The target is a WD40 repeat-like protein from the fungus Suillus luteus, possibly a single domain of it. The site lies along the strands and loops near its N-terminus.

Target sequence: MPIKEMRGHTYDVRGVVHLPGGRRIVTCSWDGSLRLWDLESGAQIGEDWRDDEAKKAGVNNMALSPNGKTVVSGCWDGKVKLWDVKTGKVIQRWTGHTDVVTSVCWSADGDRVVSGSTDGTARVWNAKTGETILEIINQDRARVCVHGEILAR

Starting minibinder, 71 residues: MSERSTSTIRVPLRYDPLEALLTAKRVERDGRTFYRVVLAVRDPETGETTLYEFLADSLEEALEKAREFLR

Computed backbone of the complex, before any changes:
């Protein structure tokens, strides 16, 4: 049984998103990178996706937008970041969380992002502007990630 | 909208000492549905993660194949 092996990440992979068409994936890792892979060849496409402004921040989770063109990631530096899938570049960096962002998800219409953090809060963000629409103080620290997807609907 | 909400499943797996993450995307081709599965397995000795790709006819089969692979 031929199983394709794809190597490159040097630390835990925290997320895998499958792109439209089913041929490519994006992975994110505590090694600070996202990587784009072609599943047919088993090869990485292009260079690692890295935020040059966050030199040692691991990527803790990510989610693909409903239209398949944007990835949102939650990072150790407390930022929520948007990545353009076509270019692999950071589009926006959203500040507000004061500790690791542990979960991110998109609303079904793609207009909002929900994030959870070990700072004890969840945030609902306007996906176009990056402004916080709502801050939820969660006394059961950072366990809102599953419910955050539900809240984003 | 609903088709996008069913595109990717995430299942953390643990088969001591191995830790892994399984994701699966449903793919339709020629009227047939199957899943393209990626299994990310962390090597506890090196800390590196290897990604493995395989196909499955159902999510239950994907999980079964992953558990057998990790055994």

The binder's fourth strand pairs with the target's backbone at Lys4, Met6 and His9, while neighboring strands cover target Asp12 through His18. All structures and outcomes here are computed rather than measured, so read every effect on binding as a prediction.

## Mutant 1

Problem: Binder Arg10 hydrogen-bonds to target Arg14's backbone, while binder Thr50 and Tyr52 together cover target Ile3, Glu5 and Arg7. What does R10W+T50N+Y52R do?

Solution: It is predicted to impair binding greatly. No reliable pose emerges, so contacts cannot show which replacement is responsible.

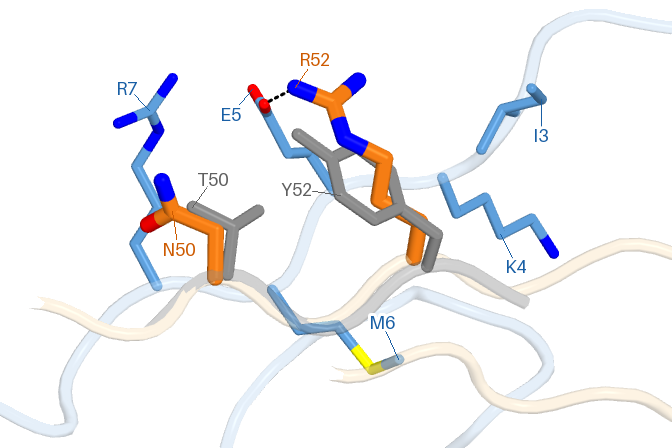
Y52R+T50N beside target Ile3, Glu5 and Arg7, with old side chains gray, new ones orange and target residues blue. Only one of the repeated predictions is pictured each time, with dashes for its possible hydrogen bonds; only those that persist from model to model count as bonds in the text.

## Mutant 2

Problem: Binder Leu51 nestles among target Met6, Val13, Thr27 and Trp37. Binder Gly47 grazes target Thr10 through Asp12, and binder Arg10 bonds to target Arg14. How does R10F+G47N+L51N fare?

Solution: The mutant is computed to be highly unfavorable and cannot be placed confidently. Polar asparagine may be poorly suited to leucine's largely hydrophobic pocket.

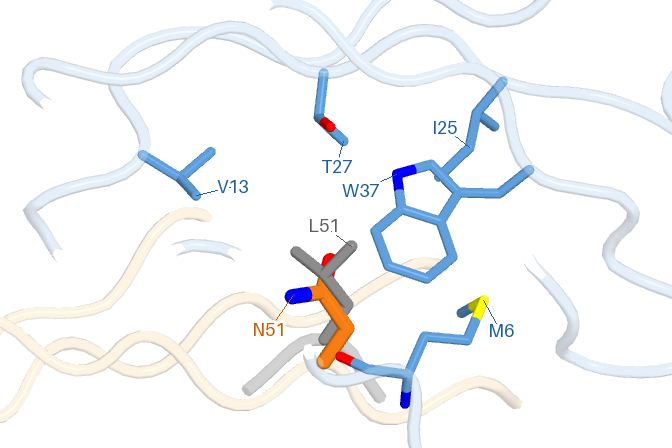
L51N, overlaid on the earlier pose, among target Met6, Val13, Thr27 and Trp37.

## Mutant 3

Problem: Binder Glu48 skims target His9 and Thr10. Binder Thr49 hydrogen-bonds to the target's backbone at His9 and Tyr11 and touches its Val13. What follows from E48L+T49W?

Solution: This pair is expected to hurt, and the pose becomes uncertain. Tryptophan probably cannot reproduce threonine's close polar fit against the loop.

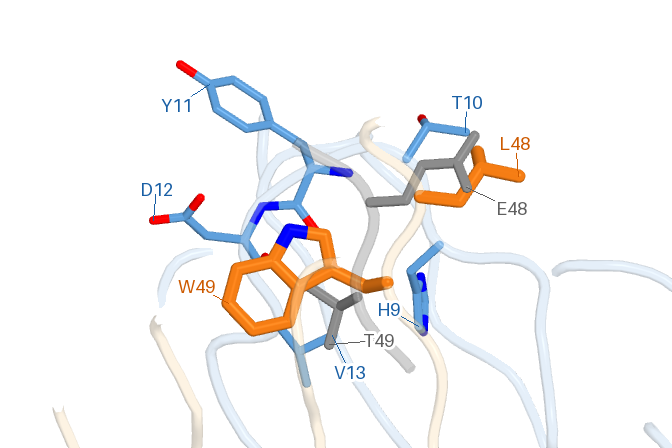
E48L+T49W beside target His9 through Val13.

## Mutant 4

Problem: Binder Leu51 fills the pocket by target Trp37, while binder Ala24 and Glu48 brush target His18 and His9, respectively. What about A24G+E48S+L51F?

Solution: These replacements are expected to hurt badly, leaving no dependable pose. Phenylalanine may fit the pocket poorly, and glycine may loosen its strand.

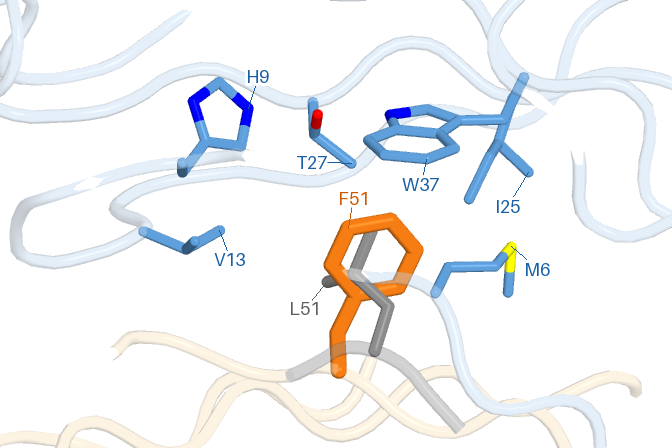
L51F among target Met6, Val13, Ile25, Thr27 and Trp37.

## Mutant 5

Problem: Binder Lys25 rests on target His18, binder Arg42 forms a salt bridge with target Asp12, and binder Thr50 contacts target Glu5 and Arg7. How does K25Y+R42S+T50D compare?

Solution: It is computed to be unfavorable. Tyrosine reaches target Gly21 and Gly22, but serine loses the salt bridge. Aspartate pairs with target Arg7 while sitting near the like-charged Glu5. The costs may outweigh the added contacts.

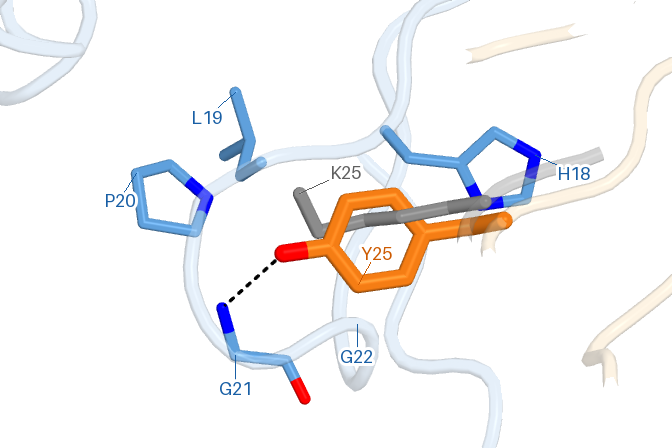
K25Y beside target His18 through Gly22.

## Mutant 6

Problem: Binder Thr23 touches target Val16 and hydrogen-bonds to target His18, which binder Ala24 grazes. Binder Arg4 has no lasting contact. What does R4H+T23L+A24H do?

Solution: The combination is predicted to impair binding severely. Without a trustworthy pose, crowding near target His18 is only a possible explanation.

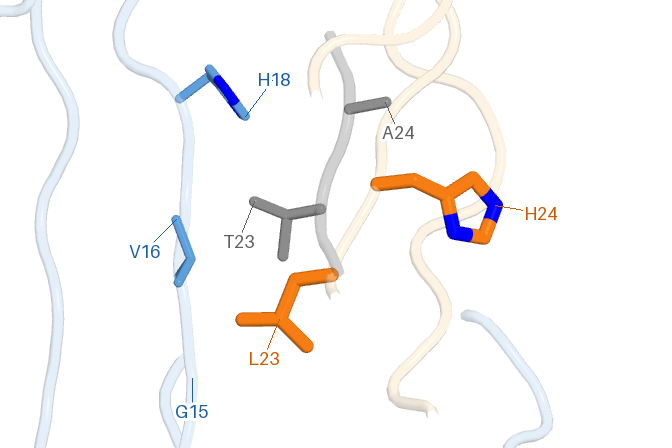
T23L+A24H beside target Gly15, Val16 and His18.

## Mutant 7

Problem: Binder Thr23 and Lys25 meet target His18, and binder Tyr52 lies across target Ile3 and Glu5. Where does T23Q+K25N+Y52V lead?

Solution: The result is computed to be strongly unfavorable, with no settled pose. Glutamine may be too long for its spot, or valine too short to cover target Ile3.

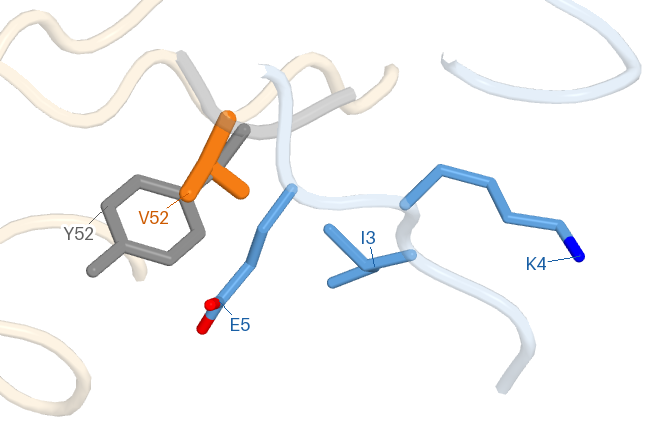
Y52V beside target Ile3, Lys4 and Glu5.

## Mutant 8

Problem: Binder Ala40 and Leu51 both touch target Val13, with the leucine also reaching target Met6, Thr27 and Trp37. What happens with A40I+L51T?

Solution: It is expected to hurt greatly, and no convincing complex emerges. Threonine probably underfills the pocket, while isoleucine may crowd target Val13.

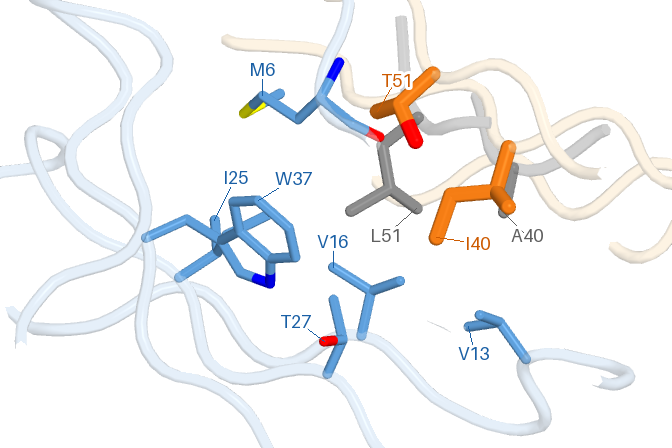
A40I+L51T, overlaid on the earlier pose, near target Met6, Val13, Val16 and Trp37.

## Mutant 9

Problem: Binder Glu19 sits near target Asp12, and binder Arg4 lies in a loop without a steady partner. How does R4M+E19R fare?

Solution: This pair is predicted to improve binding and gives the best design so far. Binder Arg19 only brushes target Asp12, binder Met4 makes no stable contact, and binder Gly47 gains a backbone hydrogen bond with target Tyr11. Relief of repulsion between two acids is the likeliest reason, though neither replacement is tested alone.

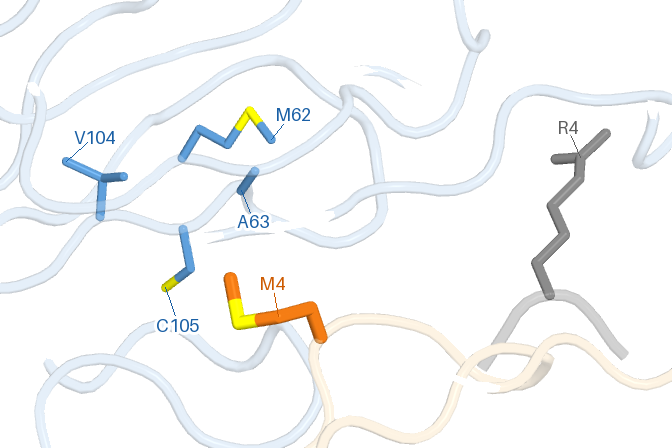
R4M, with the old binder overlaid on the new pose, and target Met62, Ala63, Val104 and Cys105.

## Mutant 10

Problem: Binder Leu51 sits against target Met6 and Trp37, and Lys65, on the binder's helix, touches target Met1. What does L51A+K65S do?

Solution: The mutant is predicted to impair binding sharply, and its placement is unresolved. Alanine would leave much of the pocket empty, consistent with a need for leucine's size and shape.

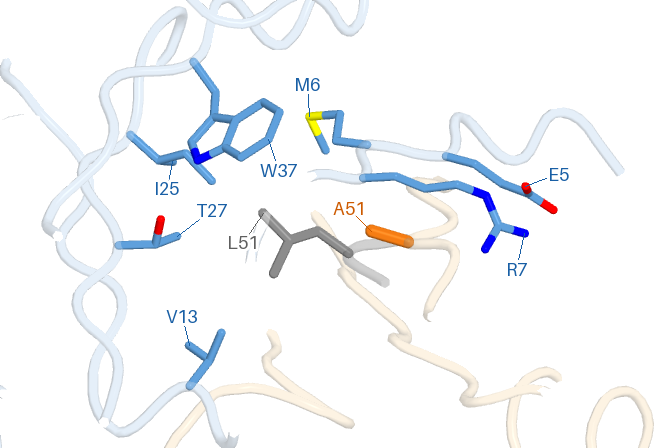
L51A, overlaid on the earlier pose, among target Met6, Val13, Thr27 and Trp37.

## Mutant 11

Problem: Binder Arg36 engages target Gly22, Leu39 and, through a salt bridge, Glu40. Binder Thr23 meets target Val16 and His18, while binder Glu3 has no regular partner. What about E3R+T23M+R36Q?

Solution: Together they are computed to be very unfavorable. No reliable pose explains why, but a larger side chain at binder position 23 is again a suspect.

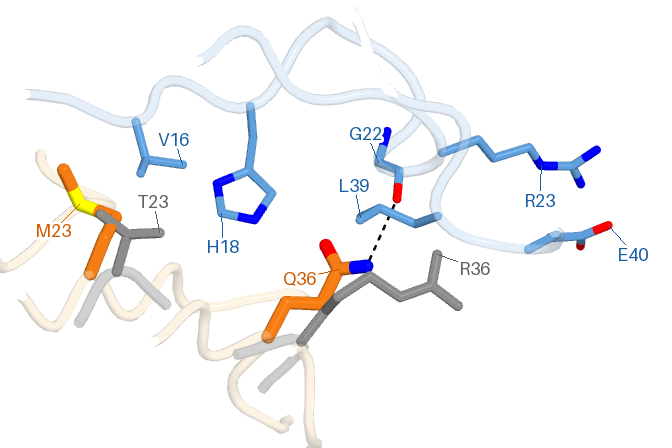
T23M+R36Q near target Val16, His18, Gly22, Leu39 and Glu40.

## Mutant 12

Problem: Binder Arg42 lies against target Tyr11 and forms a salt bridge with target Asp12. What follows from R42Y?

Solution: This single replacement is expected to help greatly and is carried forward. Tyrosine spreads over target Thr10, Tyr11 and Asp12. Contacts shift elsewhere too, including loss of the hydrogen bond from binder Thr23 to target His18. A broad ring apparently serves this loop better than a charge pair.

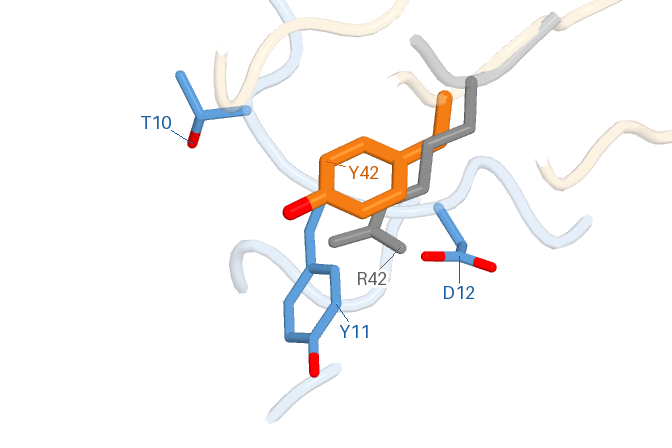
R42Y beside target Thr10, Tyr11 and Asp12.

## Mutant 13

Problem: Binder Lys25 touches target His18, binder Ala40 touches target Val13, and binder Lys65 now lacks a steady contact. How does K25L+A40M+K65L compare?

Solution: It is expected to hurt substantially. The replaced positions keep the same partners, so contacts explain little, although binder Arg36 stops packing against target Gly22. Methionine may be too bulky for alanine's place.

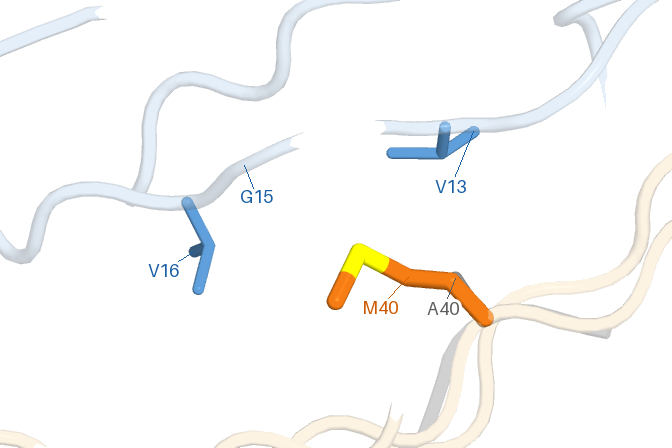
A40M beside target Val13, Gly15 and Val16.

## Mutant 14

Problem: Binder Arg10 bonds to the backbone of target Arg14, close to its positive charge. Binder Glu53 touches target Leu39, and binder Phe69 touches target Ile3. What does R10Q+E53Y+F69I do?

Solution: The set is computed to be favorable and joins the best design so far. Glutamine bonds to target Val16's backbone, and isoleucine still meets target Ile3. Tyrosine covers target Met1, Lys4 and Leu39, pairing backbones with that lysine, and binder Leu55 also reaches target Met1. Less repulsion and wider packing may both contribute.

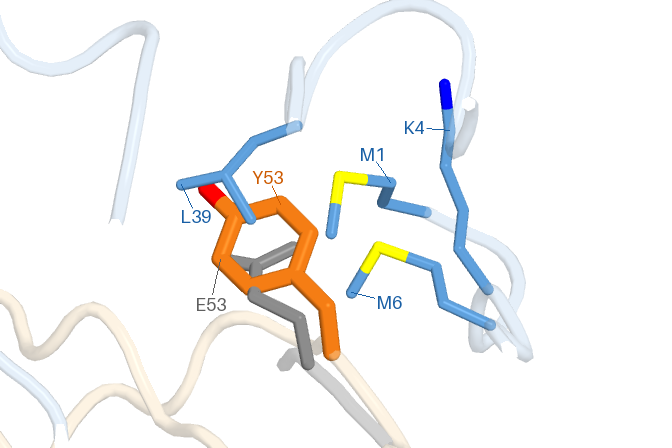
E53Y among target Met1, Lys4, Met6 and Leu39.

## Mutant 15

Problem: Binder Glu3 skims target Gly21 and Gly22, and binder Phe54 rests on target Ile3. What happens with E3Y+F54W?

Solution: Binding is predicted to stay about the same, and the pair is not kept. Tyrosine finds no steady partner, while tryptophan retains target Ile3. Gains and losses elsewhere may cancel.

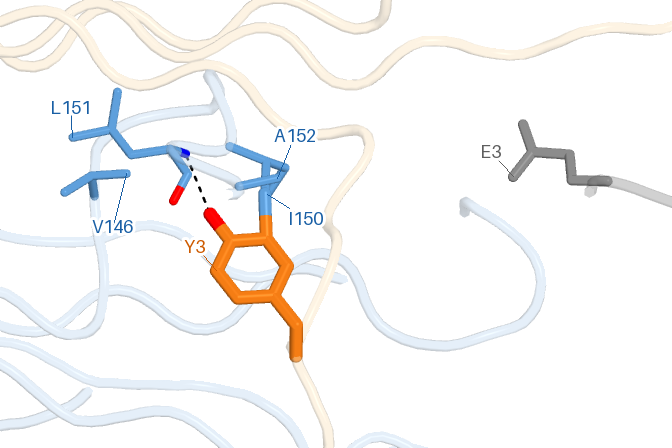
E3Y, with the old binder overlaid on the new pose, and target Val146, Ile150, Leu151 and Ala152.

## Mutant 16

Problem: Binder Tyr52 covers target Ile3 and Glu5. How does Y52K fare?

Solution: The replacement is computed to be roughly neutral, so tyrosine stays. Lysine keeps both contacts and adds a salt bridge with target Glu5, perhaps compensating for the missing ring.

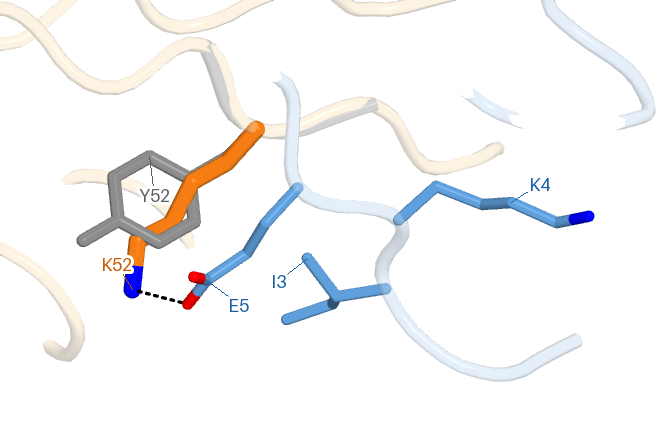
Y52K beside target Ile3, Lys4 and Glu5.

## What the target wants

The best design overall is mutant 14, carrying R4M+R10Q+E19R+R42Y+E53Y+F69I. It is predicted to bind far better than the start, with a confidently modeled interface.

Final sequence: MSEMSTSTIQVPLRYDPLRALLTAKRVERDGRTFYRVVLAVYDPETGETTLYYFLADSLEEALEKAREILR

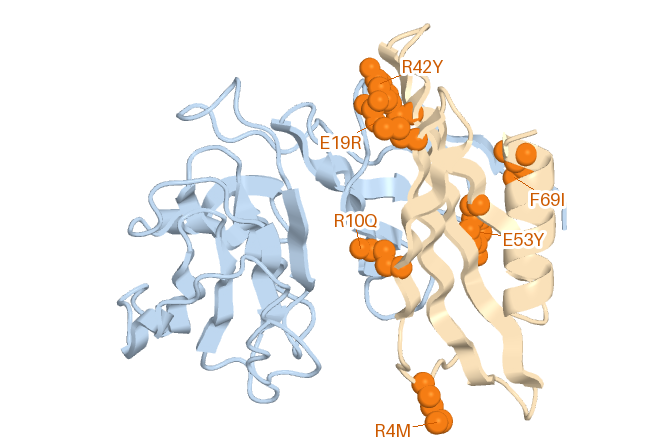
The final complex, with the target pale blue, the binder pale orange and side chains that differ from the start as orange spheres.

The predictions favor a binder strand paired with the target's backbone, with compact, polar Thr49 against the loop and Leu51 in the pocket of target Met6, Thr27 and Trp37. Tyrosine at binder position 42, covering target Thr10 through Asp12, has the clearest individual support. Binder position 52 accepts either tyrosine or lysine.

In combination with other replacements, the predictions also favor binder Tyr53 for broad packing, neutral Gln10 near target Arg14, and binder Arg19, which forms a salt bridge with target Asp12 in the final model.

They suggest avoiding like charges opposite target Asp12 and Arg14, larger side chains at binder positions 23 and 40, and smaller, polar or aromatic substitutes for binder Leu51. These cautions are inferences, since each comes from mutants with several replacements.